# Editing an antibody Fv against a bacterial DUF3791 protein

The target was a bacterial DUF3791 domain-containing protein, possibly a single domain of it.

Target sequence: MHTPYDFQLEEKPKVLQDTTNFLAYCIESYKFAKQYTGKQVISLFDKYGVLDYIIDCAGALHTTGEQYIIQDIDDYIASSGSKVTCKD

Starting antibody Fv: VH: QITLKESGPTLVKPTQTLTLTCTFSGFSLSTSNVRVSWIRQPPGKALEWLASIWSKDLTRNNPSLKSRLTVTKDTSKNQVVLTMTNMDPVDTATYYCARSVDKSIGADGFDIWGQGTLVTVSS VL: DIQMTQSPSSLSTSVGDRVTITCRASQDIDNFLAWYQQKPGKAPKLLIYAADSLQSGVASRFSGSGSGTDFTFTISSLQPEDVATYFCQQDLSLPYTFGQGTKLEIK

The site included helical target residues K39, Q40, S43, L44, D46 to Y48 and Y76 to S79, with loop residues such as Y36 and S80 to S82. Numbering is sequential along each chain. All structures were computer models, and all outcomes were predicted from them rather than measured.

## Step 1: Heavy-chain D to I at position 102 and D to M at position 108

The calculation disfavored this CDR-H3 pair, so it was dropped. Heavy-chain D102 had hydrogen-bonded to target Y48, and D108 had formed a salt bridge with target K47. Hydrophobic replacements could supply neither bond, but the variant had no reliable pose to confirm that explanation.

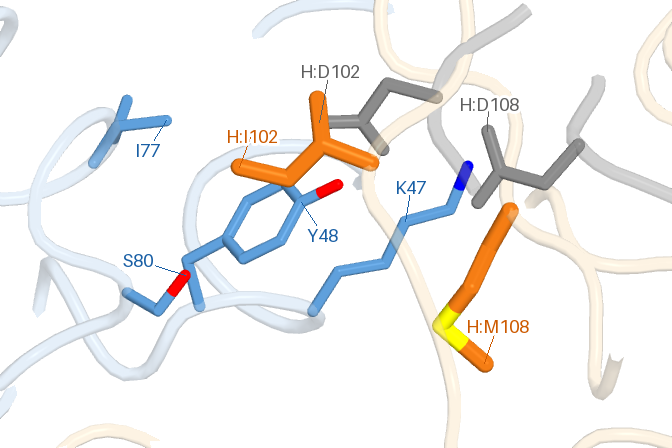
Heavy-chain D to I at position 102 and D to M at position 108 near target K47 and Y48, with old side chains gray, new ones orange and target residues blue. The close-ups each come from a single predicted structure, whose polar contacts are dashed; the text follows the consensus of the predictions, so the two can differ.

## Step 2: Heavy-chain L to D at position 58, light-chain F to S at position 32

Predicted binding was reduced, and the start remained the running best. Heavy-chain L58 (CDR-H2) had rested against target Y48, and light-chain F32 (CDR-L1) against target Q40 and S43. Smaller polar residues plausibly sacrificed that packing, though the new complex was uncertain.

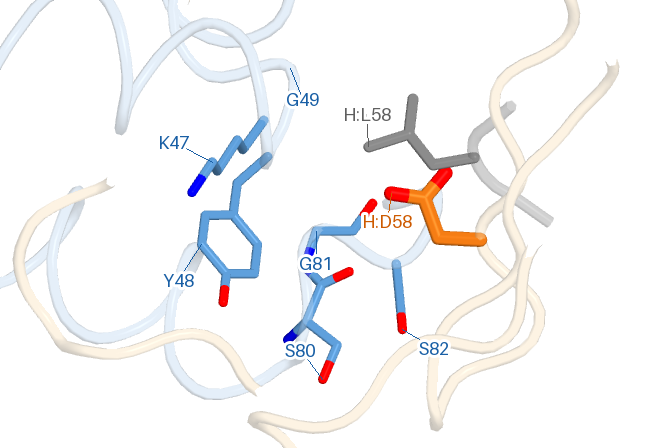
Heavy-chain L to D at position 58 near target Y48 and G49.

## Step 3: Heavy-chain R to K at position 60, light-chain F to V at position 32

These edits were predicted to destabilize the complex and were discarded. Heavy-chain R60 (CDR-H2) had hydrogen-bonded to the backbone of target D46. Lysine has less reach than arginine, and valine less surface than phenylalanine. Without a dependable pose, neither could be singled out.

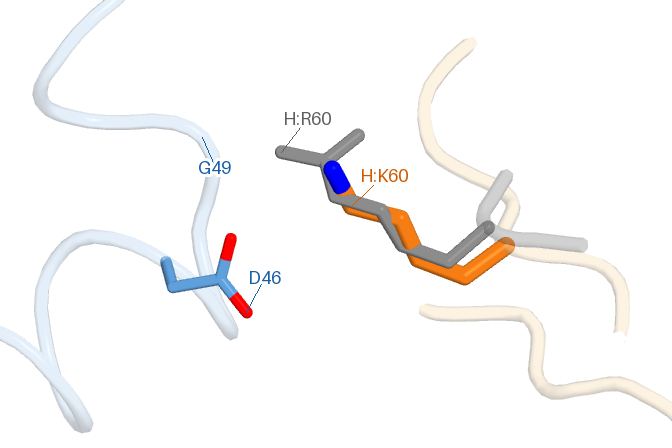
Heavy-chain R to K at position 60 near target D46 and G49.

## Step 4: Heavy-chain D to N at position 57, light-chain Y to F at position 96

Predicted binding was essentially unchanged, and neither edit was kept. Heavy-chain N57 (CDR-H2) grazed target G81 and S82, where aspartate had made no lasting contact. Light-chain F96 (CDR-L3) lay against target K47 as tyrosine had, suggesting that the ring sufficed. Heavy-chain D108 lost its salt bridge.

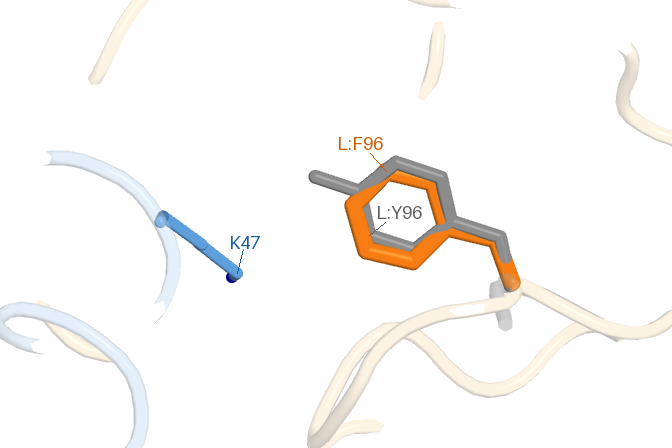
Light-chain Y to F at position 96 beside target K47.

## Step 5: Heavy-chain V to A at position 34

The calculation showed no clear preference, so the running best stood. Neither side chain at this CDR-H1 position consistently touched the target, which probably explained the tolerance.

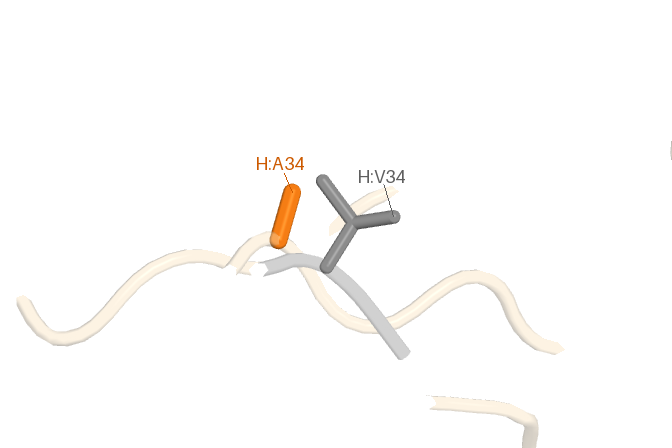
Heavy-chain V to A at position 34, with no target residue close enough to draw.

## Step 6: Heavy-chain D to M at position 108, light-chain D to L at position 30

The pair was predicted to stabilize the complex, giving a new running best. Light-chain D30 (CDR-L1) had touched target K39, whereas leucine met target Y36 and Q40, plausibly a good match for the aromatic ring. Heavy-chain M108 gave up the salt bridge to target K47 and made no steady contact, so that bridge appeared dispensable.

The binder also shifted. Among other changes, heavy-chain R35 replaced L58 against target Y48, and heavy-chain W54 reached target S80. The gain could not be assigned to either edit alone.

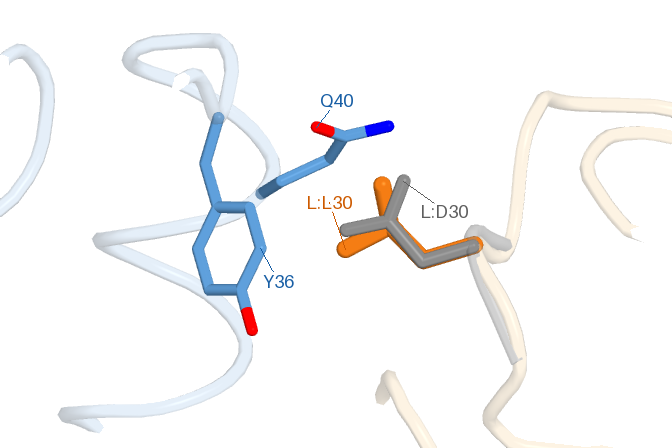
Light-chain D to L at position 30 near target Y36 and Q40, with the old binder overlaid on the new pose.

## Step 7: Heavy-chain N to P at position 33 and R to K at position 35

Predicted binding was sharply reduced, and both CDR-H1 edits were dropped. Heavy-chain N33 had hydrogen-bonded to the backbone of target S79, while R35 had contacted target Y48. Proline cannot donate a hydrogen bond and may have distorted the loop, and lysine lacks arginine's flat packing group. The variant could not be placed reliably.

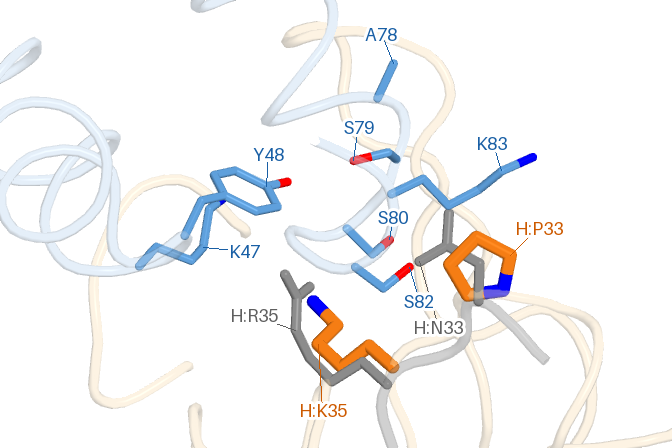
Heavy-chain N to P at position 33 and R to K at position 35 near target Y48 and S79.

## Step 8: Heavy-chain N to D at position 33

This edit was favored by the calculation and carried forward. Asparagine had bonded to target S79 and touched S82; the similarly shaped aspartate only brushed target A78, S79 and S80. Heavy-chain W54, K56 and D102 also lost some packing, so the contacts did not explain the gain.

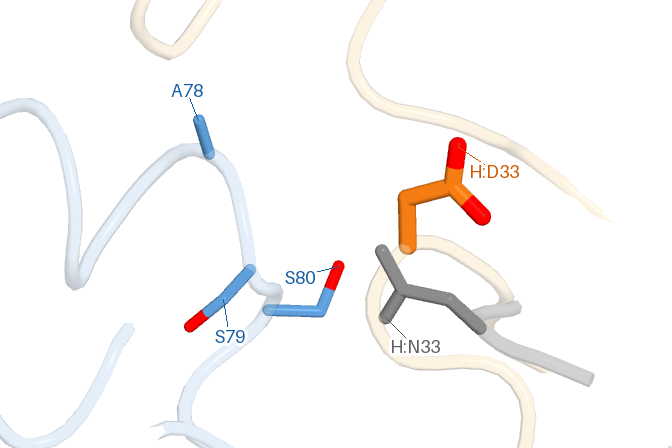
Heavy-chain N to D at position 33 near target A78 to S80, with the old binder overlaid on the new pose.

## Step 9: Heavy-chain G to A at position 106, light-chain L to F at position 30

The calculation strongly disfavored this pair, leaving the running best in place. Heavy-chain G106 (CDR-H3) had made backbone hydrogen bonds with target K47 and Y48, and light-chain L30 had fitted against target Y36 and Q40. Added bulk at either spot may have spoiled the fit, but no trustworthy pose emerged.

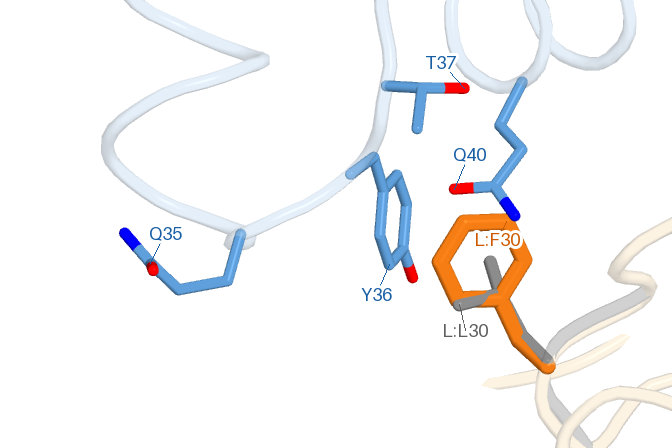
Light-chain L to F at position 30 near target Y36 and Q40, with the variant overlaid on the earlier pose.

## Step 10: Heavy-chain T to V at position 59, light-chain Y to F at position 96

Predicted binding improved, and both edits joined the running best. Each removed a hydroxyl. Heavy-chain position 59 (CDR-H2) still made no steady contact, and the light-chain ring stayed against target K47, leaving the gain unexplained. Step 4's neutral result hinted that valine mattered, although its background and partner edit differed.

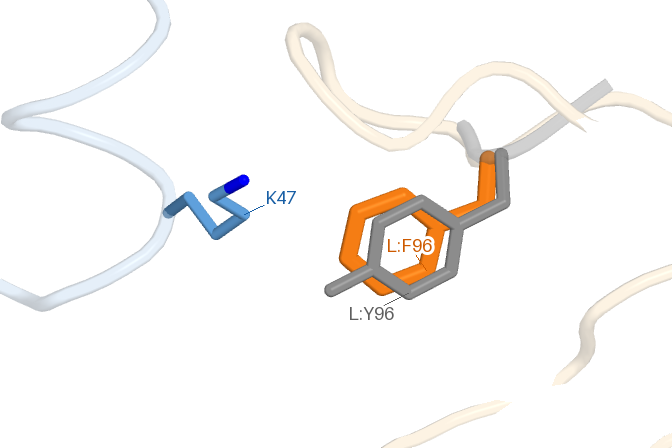
Light-chain Y to F at position 96 beside target K47.

## Step 11: Heavy-chain S to T at position 100 and K to E at position 103

These CDR-H3 edits were predicted to destabilize the complex and were not kept. Neither position steadily touched the target before or after. The effect was probably indirect: heavy-chain D33 traded contacts with target S79 and S80 for S82, and heavy-chain D102 lost target I77.

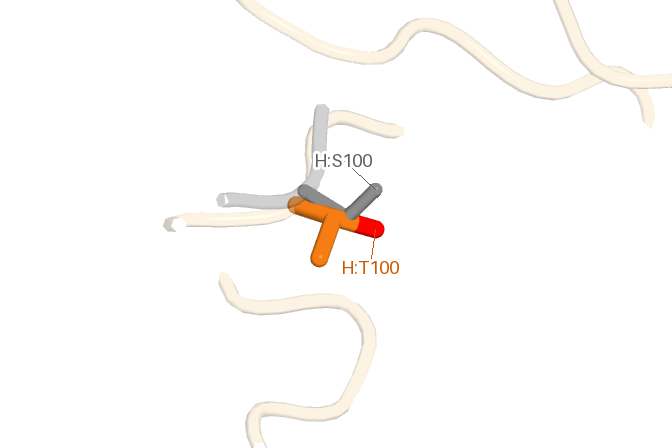
Heavy-chain S to T at position 100, with no target residue close enough to draw.

## Step 12: Heavy-chain V to A at position 34 and D to I at position 102

Predicted binding stayed about level, so the running best held. Heavy-chain position 34 remained out of contact. Isoleucine replaced aspartate's hydrogen bonds to target Y48 and S80 with packing against Y48, A78 and S80. Light-chain D91 gained a salt bridge to target K47 while heavy-chain R60 lost one to target D46, so the exchanges may have balanced.

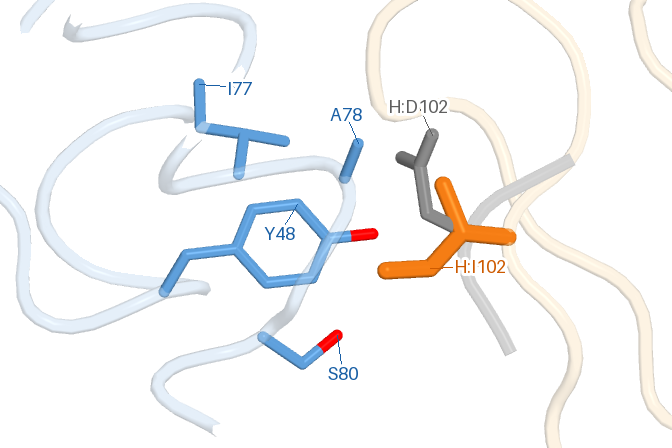
Heavy-chain D to I at position 102 near target Y48, A78 and S80.

## Step 13: Heavy-chain R to G at position 35 and D to I at position 102

The calculation favored this combination, which became the running best. Heavy-chain R35 had by then only skimmed target Y48 and S80, and glycine made no lasting contact. Heavy-chain I102 lay against both residues, the salt-bridge exchange of step 12 recurred, and heavy-chain K56 reached target Y76.

Comparison with step 12 suggested that removing arginine helped, perhaps by easing crowding or repulsion, since its charge had sat near target K47 in the starting model. Glycine was never tested alone, however.

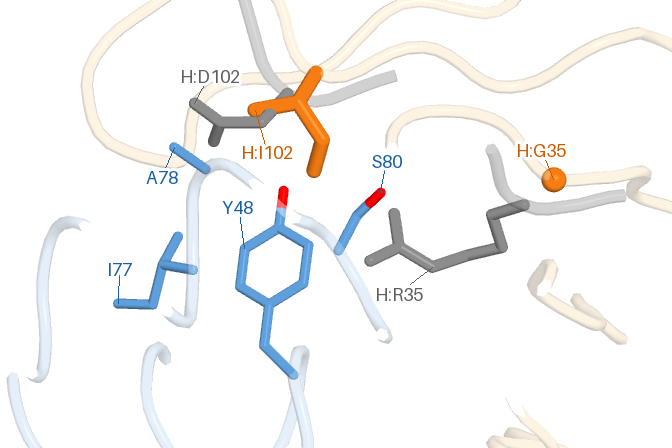
Heavy-chain R to G at position 35 and D to I at position 102 near target Y48 and S80.

## Step 14: Light-chain F to Y at position 32 and L to I at position 92

Predicted binding was reduced, and the pair was set aside. Light-chain Y32 preserved the contact with target L44, but I92 (CDR-L3) met only target Q40, where leucine had also reached S43. Heavy-chain W54 lost target S80. Isoleucine's branching nearer the backbone may have fitted less well, though tyrosine's hydroxyl could also have contributed.

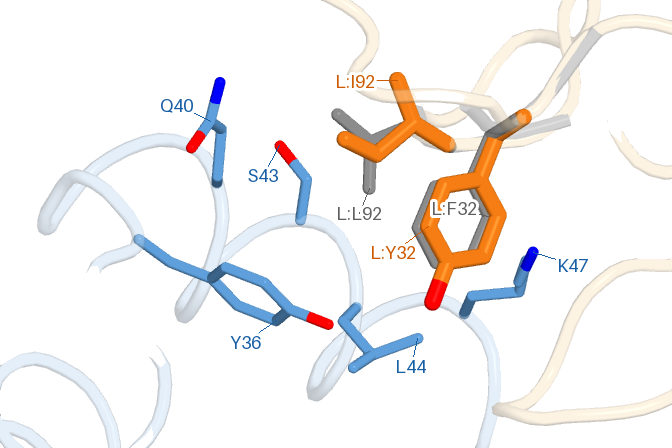
Light-chain F to Y at position 32 and L to I at position 92 near target Q40, S43 and L44.

## Step 15: Light-chain L to G at position 92 and L to V at position 94

This CDR-L3 pair was disfavored by the calculation and dropped. Light-chain G92 exchanged leucine's packing against target Q40 and S43 for glancing contacts. Light-chain V94 kept target K47 but lost D46, and light-chain D28 lost a backbone hydrogen bond to target Q40. The shorter residues probably covered the helix less fully.

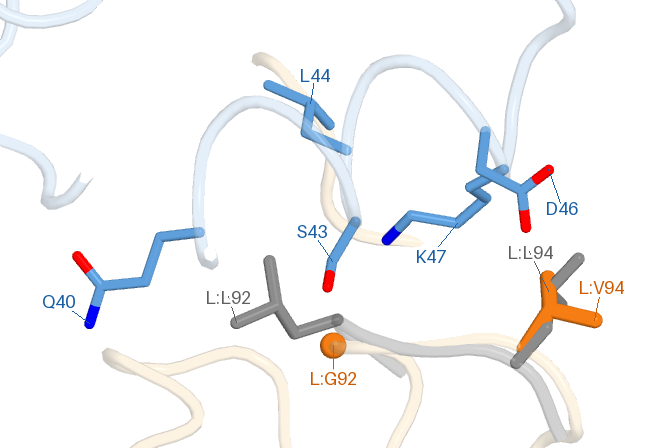
Light-chain L to G at position 92 and L to V at position 94 near target Q40, S43, D46 and K47.

## The final design

The overall best came from step 13, with predicted binding greatly improved over the start and a confidently modeled interface. It carried heavy-chain D33, G35, V59, I102 and M108, and light-chain L30 and F96.

Final sequence: VH: QITLKESGPTLVKPTQTLTLTCTFSGFSLSTSDVGVSWIRQPPGKALEWLASIWSKDLVRNNPSLKSRLTVTKDTSKNQVVLTMTNMDPVDTATYYCARSVIKSIGAMGFDIWGQGTLVTVSS VL: DIQMTQSPSSLSTSVGDRVTITCRASQDILNFLAWYQQKPGKAPKLLIYAADSLQSGVASRFSGSGSGTDFTFTISSLQPEDVATYFCQQDLSLPFTFGQGTKLEIK

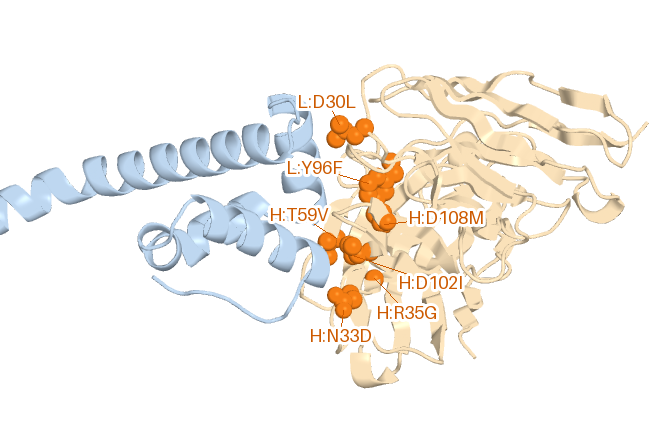
The final complex, with the target pale blue, the binder pale orange and side chains that differ from the start as orange spheres.

## What this target wants

The predictions favored nonpolar cover along the target helix from Q40 to Y48. Light-chain L30, F32 and L92 covered target Y36, Q40, S43 and L44. Light-chain L94 and F96 and heavy-chain M108 surrounded target K47, while heavy-chain W54, L58 and I102 met target Y48.

Polar contacts completed the favored model: acidic light-chain D91 paired with target K47, heavy-chain G106 bonded to target K47 and Y48, and heavy-chain R60, K56 and D33 bonded to target D46, Y76 and S80, respectively. Aspartate at heavy-chain position 33 was the only gain isolated to one edit.

The calculation disfavored variants that shrank the packing residues at light-chain positions 32, 92 and 94 or heavy-chain position 58, enlarged heavy-chain G106 and light-chain L30, or put proline at heavy-chain position 33. Those warnings came from paired edits, so each individual cause remained an inference.